A nanobody against bacterial segregation/condensation protein A

The starting design is a 125-residue nanobody (VHH) that sits on a largely helical surface of bacterial segregation/condensation protein A, touching it with all three CDR loops. All structures and binding effects here are model predictions, and experiments might show something different.

Target sequence: MPAIDEPSLPEEFSDLQPYLEWALEPERARTEMRVASSMVEIRDFYDTVQPRLEAMIRYLEDFRDDPMPAPAHRLYLISLSLVEVANLVELYKRREVFEGCDPLRYASDQ

Starting nanobody: EVQLVESGGGVVQPGGSLRLSCAASGFTFSSYTMYWYRQAAGIERELIAAIAPNGGTDYVDSVKGRFTISRDNSENTMYLQMNSLRAEDTGLYYCARARTYYDYSSPSPKRYFSWGQGTLVTVSS

The predicted pose of the binder on its target:
């Protein structure tokens, strides 16, 4: 059984639980996570989470005037990590079309 | 405890084929990107292929078109189909799970690997 005190997301976003390590508070940490991750890992995060982004934004609007509960705050931090990686993922997709790229060796674009 | 057990290695002639398997346990296999590495004598381990939870794959140029990585999440197993084998493919083949973890007490994220024991592939006539 998972520990009761494990970090969590709101129940309707429990499918995003594998991405909790992207829920990082300082902007520097999100950037460093992107830099340290492989391009395959970054693509997986983006392609899985991006389709949920509209639902995440709508869910989070309920907390605009209230203190945000910890699960909702983690969901918000995931959305910030999504923004962090978005341009890199779109650039990678264009490079795949042109062939000759080795994304495994250059997953982190500094 | 994370366990990764490779199998399917053996001796094969140039041009032949082998299929490697990696049986995983001790973690939620379907949630992790999995990797194949290989190590030839006197050389550091080299990354060969990766497969993400969503099925996305990537390969180093030297094996593109010859090797195919796949996974069966219901069996907690990853595979490497190796075709058109060459002498330079000889080596010890490892499956790996990588995890990147940000430790707020550290100035940079930590990336660490869990490895299997490896399965030997020998390509010789």

Numbering runs sequentially along each chain, without an antibody scheme. In CDR1, Ser31 rests on target Pro18, Thr33 lies against target Glu41, and Tyr35 hydrogen-bonds to target Ser38 and Glu41. CDR2 covers target Val40 and Asp44, with its Asp58 against target Pro103 and Leu104. CDR3 spreads over the target from Glu21 to Ala36, and its Arg99 and Arg111 form salt bridges with target Glu21 and Glu41, respectively. Each mutant is made from the best design so far, the incumbent, and compared with it.

Mutant 1. Y35N is predicted to impair binding. Binder Tyr35 hydrogen-bonds to target Ser38 and Glu41, whereas the asparagine mutant cannot be placed reliably on the target. Asparagine can also form hydrogen bonds, but it is probably too short to reach these partners.

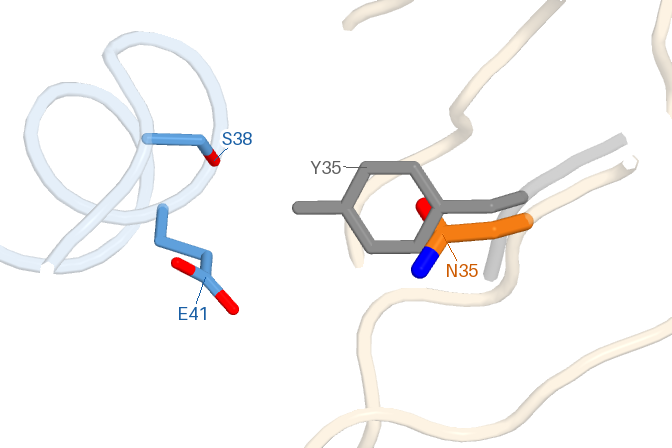
Y35N beside target Ser38 and Glu41, with the old side chain in gray, the new one in orange and target residues in blue. Dashes in these pictures mark polar contacts in a single prediction; the text goes by what most predictions agree on, which may be fewer bonds.

Mutant 2. With Y35H, the modelled interaction gets weaker. Histidine keeps a polar aromatic ring, yet the binding pose is again uncertain. Both replacements are shorter than tyrosine, which suggests that target Ser38 and Glu41 are best met by a hydroxyl held at the far end of a ring. Tyr35 stays.

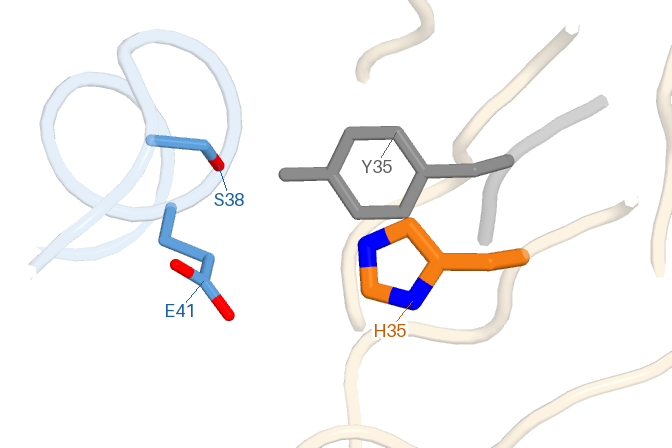
Y35H with target Ser38 and Glu41.

Mutant 3. D58E gives a poorer predicted binder. In CDR2, Asp58 lies against target Pro103 and Leu104, and glutamate keeps its charge while adding a methylene. The extra length may fit badly here, although the mutant has no dependable pose in which to check this.

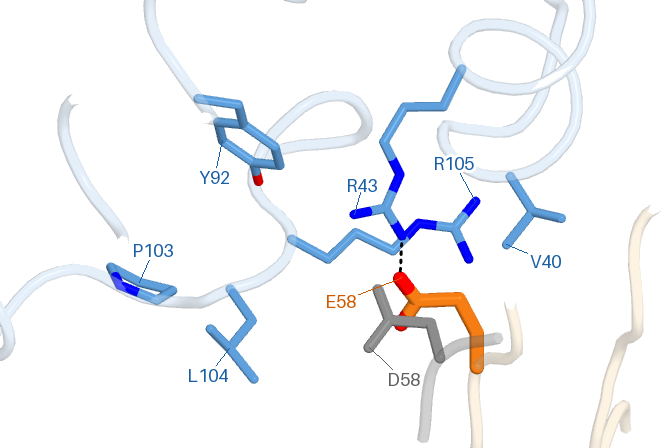
D58E amid target Val40, Arg43, Pro103 and Leu104.

Mutant 4. Y102L and Y104E together are predicted to impair binding. In CDR3, Tyr102 contacts target Leu24, Ala29 and Glu32 and hydrogen-bonds to Arg28, while binder Tyr104 rests on target Pro26 and hydrogen-bonds to the Glu25 backbone. The mutant's placement is unclear. Losing both rings and adding a negative charge near an acidic stretch are plausible costs, but the two edits cannot be separated.

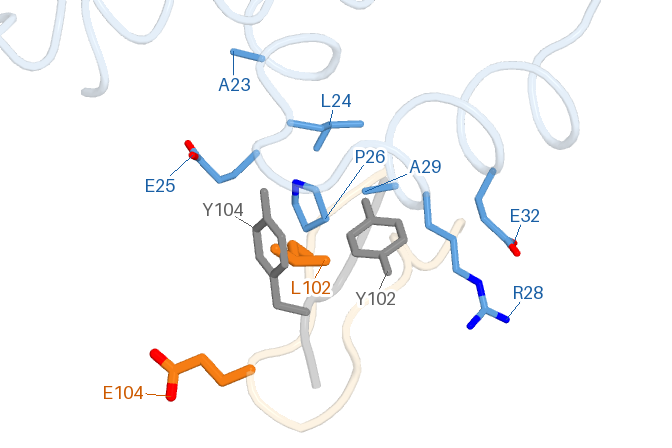
Y102L and Y104E near target Leu24, Glu25, Pro26, Arg28, Ala29 and Glu32.

Mutant 5. With Y102E and Y104L, the modelled interaction gets much weaker. The same two tyrosines are removed, and no trustworthy pose emerges. A glutamate at binder position 102 would face nonpolar Leu24 and Ala29 and acidic Glu32 on the target, which may explain the larger loss. The starting design remains the incumbent.

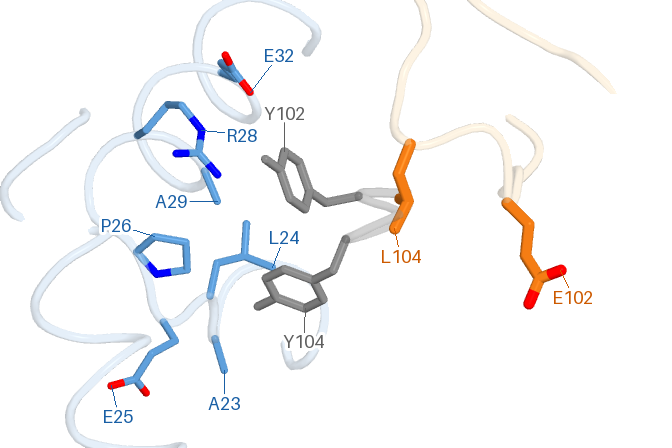
Y102E and Y104L laid onto the earlier design's pose, with target Leu24, Glu25, Pro26, Arg28, Ala29 and Glu32.

Mutant 6. G56T with T100F is predicted to improve binding. Binder Thr100 contacts only target Met33, whereas Phe100 also reaches Leu24, Glu32 and Ala36. Binder position 56 just grazes target Val40 both before and after. Elsewhere, binder Pro109 loses target Ala36, and binder Asp58 comes near the like-charged target Asp102. The ring's wider coverage of a mostly nonpolar patch could explain the gain, but neither edit is tested alone here. Both carry forward.

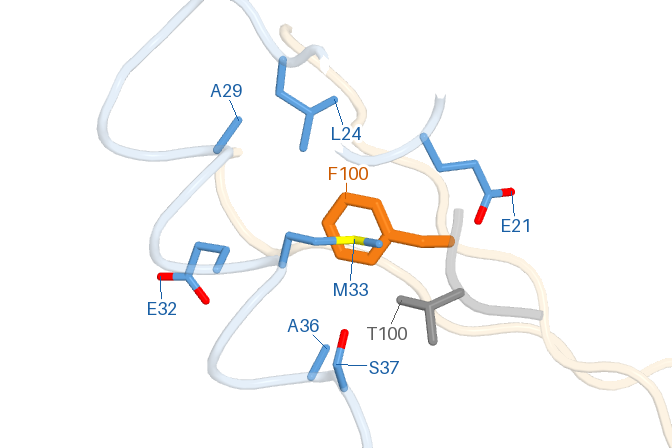
T100F among target Leu24, Glu32, Met33 and Ala36.

Mutant 7. P107G leaves predicted binding about the same. Pro107 in CDR3 has no lasting contact with the target, and glycine only brushes target Arg28. Binder Phe100 gains a backbone hydrogen bond to target Glu21 without evident benefit. Position 107 seems peripheral, and the incumbent keeps its proline.

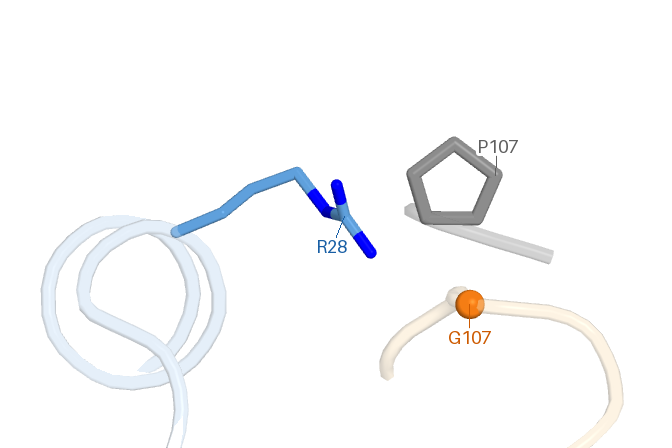
P107G with target Arg28.

Mutant 8. F100S makes a far poorer predicted binder. Serine removes the ring that covers target Leu24, Glu32, Met33 and Ala36, and the complex no longer has a well-defined arrangement. It also lacks the methyl group of the earlier threonine, so this position probably needs at least some nonpolar surface.

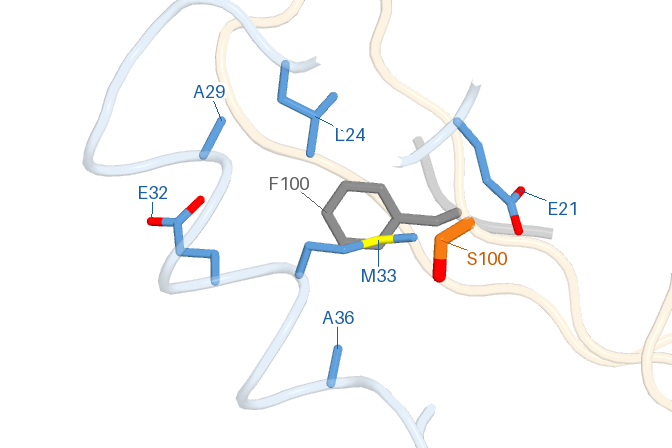
F100S with target Leu24, Glu32, Met33 and Ala36.

Mutant 9. With S31Y, the modelled interaction gets stronger. Ser31 in CDR1 touches target Pro18 alone, while tyrosine lies against both Gln17 and Pro18. Aromatic rings pair well with proline, a likely source of the gain. Binder Pro53 also reaches target Pro18, and binder Phe100 adds a backbone hydrogen bond to target Glu21, though binder Arg111 loses a hydrogen bond to the backbone of target Ala36. Tyr31 joins the incumbent.

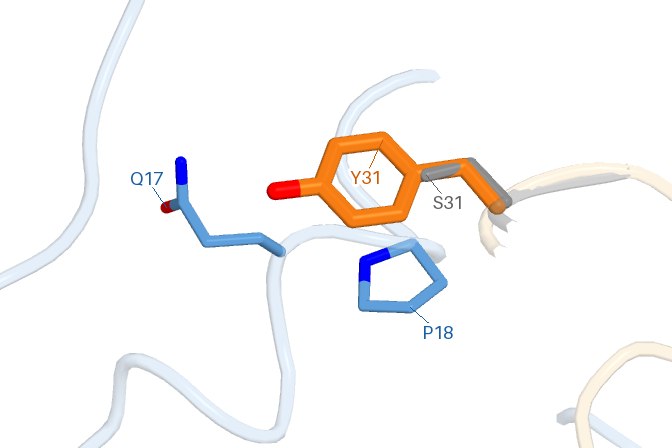
S31Y beside target Gln17 and Pro18.

Mutant 10. F100T and P109V together yield a better predicted binder. The pose shifts, and the restored Thr100 touches only target Met33. Where binder Pro109 simply leaned on target Glu32, Val109 contacts Glu32 and Met33 and makes a backbone hydrogen bond to Glu32. Binder Tyr102 also picks up target Leu24. Unlike proline, valine has a backbone NH to donate, and the loop may settle in a way that makes the large ring unnecessary. The credit belongs to the pair, and the incumbent now carries S31Y, G56T and P109V.

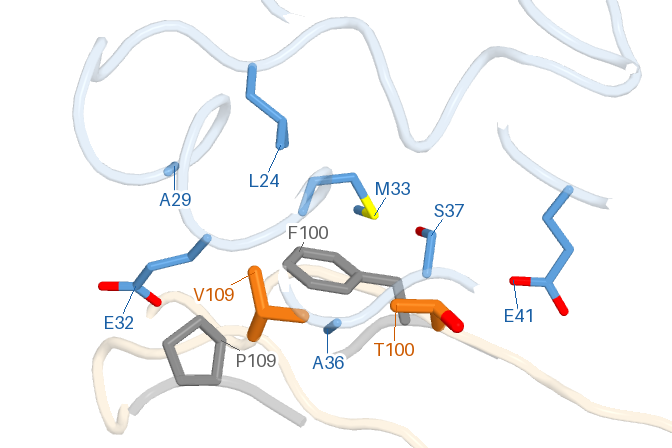
F100T and P109V near target Leu24, Glu32, Met33 and Ala36.

Mutant 11. D58E, made on this incumbent, has no appreciable effect on predicted binding. Binder Asp58 now contacts target Val40, Pro103 and Leu104, forms a salt bridge with Arg43 and sits near Asp102. Glutamate keeps Val40 and the salt bridge, losing both the other packing and the close approach to a like charge. These changes may cancel. The contrast with mutant 3 suggests that the effect of an edit depends on the surrounding design. Asp58 is retained.

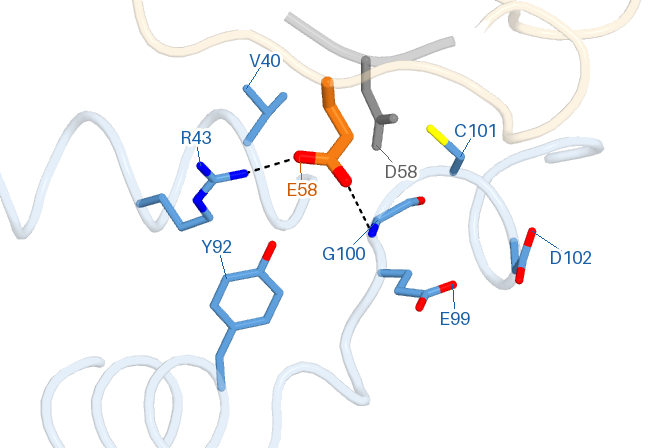
D58E with target Val40, Arg43, Tyr92 and Asp102.

Mutant 12. V109N with R111Y is predicted to impair binding severely. The pose shifts, and binder Asn109 holds none of valine's contacts with target Glu32 and Met33. Binder Tyr111 lies on target Ala36, but the salt bridge to target Glu41 is gone. CDR3 thus loses both a nonpolar contact and a charge pair, and either loss could dominate.

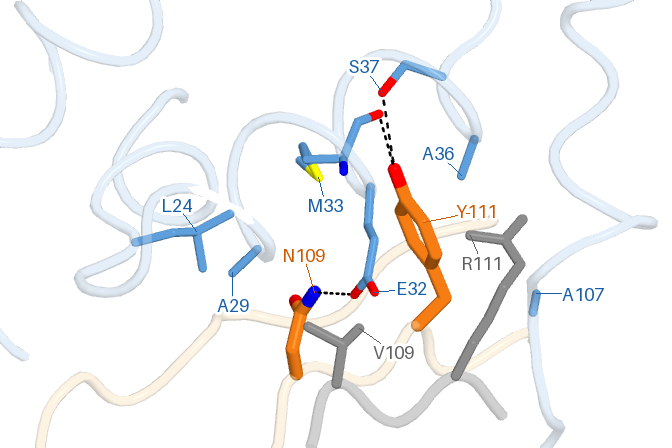
V109N and R111Y near target Glu32, Met33 and Ala36.

Mutant 13. With D58V and R111N, the modelled interaction gets far weaker. Valine cannot replace the salt bridge from binder Asp58 to target Arg43, nor asparagine the one from binder Arg111 to target Glu41. Losing these charge pairs is a reasonable explanation, but the mutant's pose is too uncertain to confirm it.

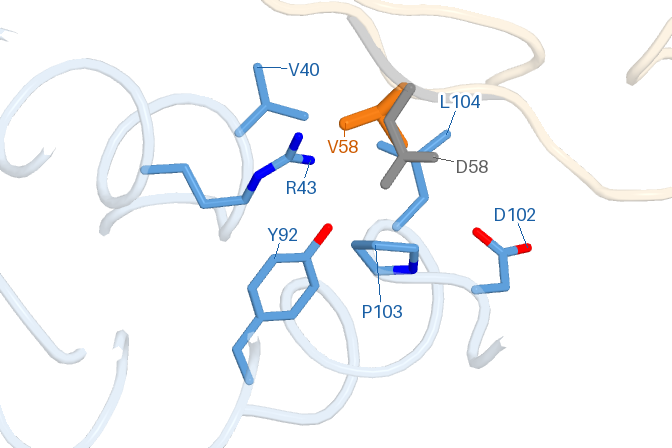
D58V laid onto the earlier design's pose, with target Val40, Arg43, Pro103 and Leu104.

Mutant 14. T33N plus D58L gives a much poorer predicted binder. Binder position 33 stays against target Glu41. Binder Leu58 keeps contact with target Val40 and Leu104 but loses Pro103 and the Arg43 salt bridge. Since glutamate preserves that bridge and is tolerated on this incumbent, the charge probably matters, although a cost from T33N cannot be excluded.

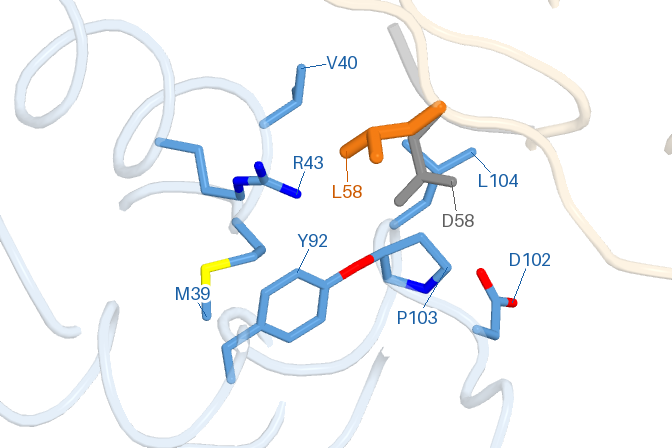
D58L among target Val40, Arg43, Pro103 and Leu104.

Mutant 15. T56S with R99Q leaves the modelled interaction essentially unchanged. Binder Thr56 rests on target Arg43, whereas serine only skims Val40, and binder Gln99 gives up the salt bridge to target Glu21. Binder Ala50 also loses target Val40, and binder Asn54 its hydrogen bond to target Thr48. The contacts do not explain why these losses cost so little. Neither edit is kept.

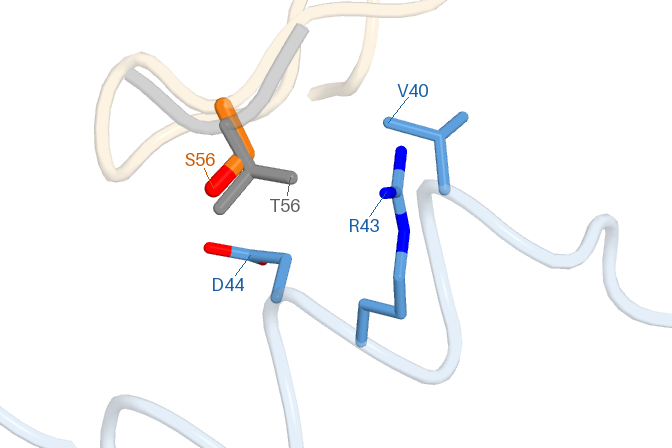
T56S with target Val40, Arg43 and Asp44.

Mutant 16. Y104P and R111S are together predicted to impair binding. In the incumbent, binder Tyr104 is only in light contact with target Leu24, Glu25 and Pro26, while binder Arg111 pairs with target Glu41. Neither replacement keeps a stable contact. The lost salt bridge seems the likelier cause, though proline could also distort the loop. The incumbent stands.

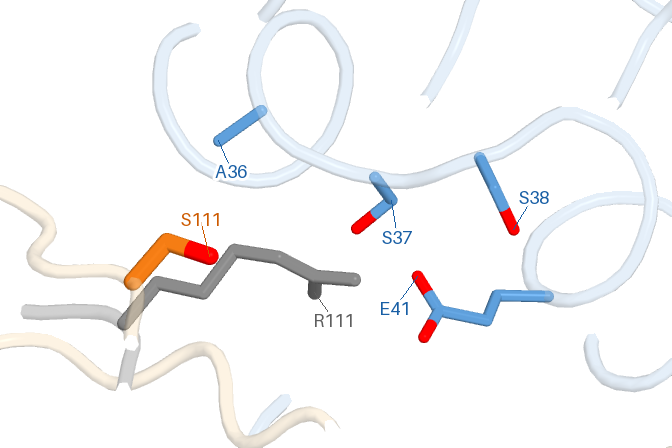
R111S near target Ala36, Ser37, Ser38 and Glu41.

The best design overall is mutant 10, which differs from the start by S31Y, G56T and P109V. It is a far better predicted binder than the starting design, and its interface is modelled with confidence.

Final nanobody: EVQLVESGGGVVQPGGSLRLSCAASGFTFSYYTMYWYRQAAGIERELIAAIAPNGTTDYVDSVKGRFTISRDNSENTMYLQMNSLRAEDTGLYYCARARTYYDYSSPSVKRYFSWGQGTLVTVSS

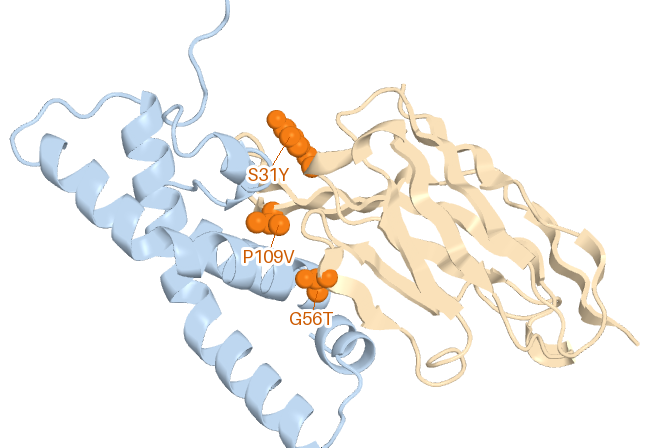
The whole final complex, with the target in pale blue, the binder in pale orange and the side chains that differ from the start as orange spheres.

The predictions favor a binder that meets target Glu41 with long polar side chains: Tyr35, which also hydrogen-bonds to target Ser38, and Arg111, which supplies the opposite charge. In CDR2 they favor an acidic residue at position 58 facing target Arg43, with aspartate the safer length. The evidence for both salt bridges comes from paired edits, and not every bridge counts equally, since the one from binder Arg99 can be lost with little predicted effect. Binder Ala52, Pro53 and Asn54 cover target Asp44, but no mutant tests them.

Around these polar contacts, the predictions favor an aromatic ring at binder position 31, over target Gln17 and Pro18, and nonpolar cover for target Met33. Phe100 can give that cover alongside Pro109, but Thr100 with Val109 fares better and adds a backbone hydrogen bond to target Glu32. Binder Tyr102 appears worth keeping against target Leu24 and Ala29. The changes to avoid, by these predictions, are shorter side chains at binder position 35, serine at 100, trading the tyrosines at 102 and 104 for leucine and glutamate, and combinations that remove the charge at 58 or 111.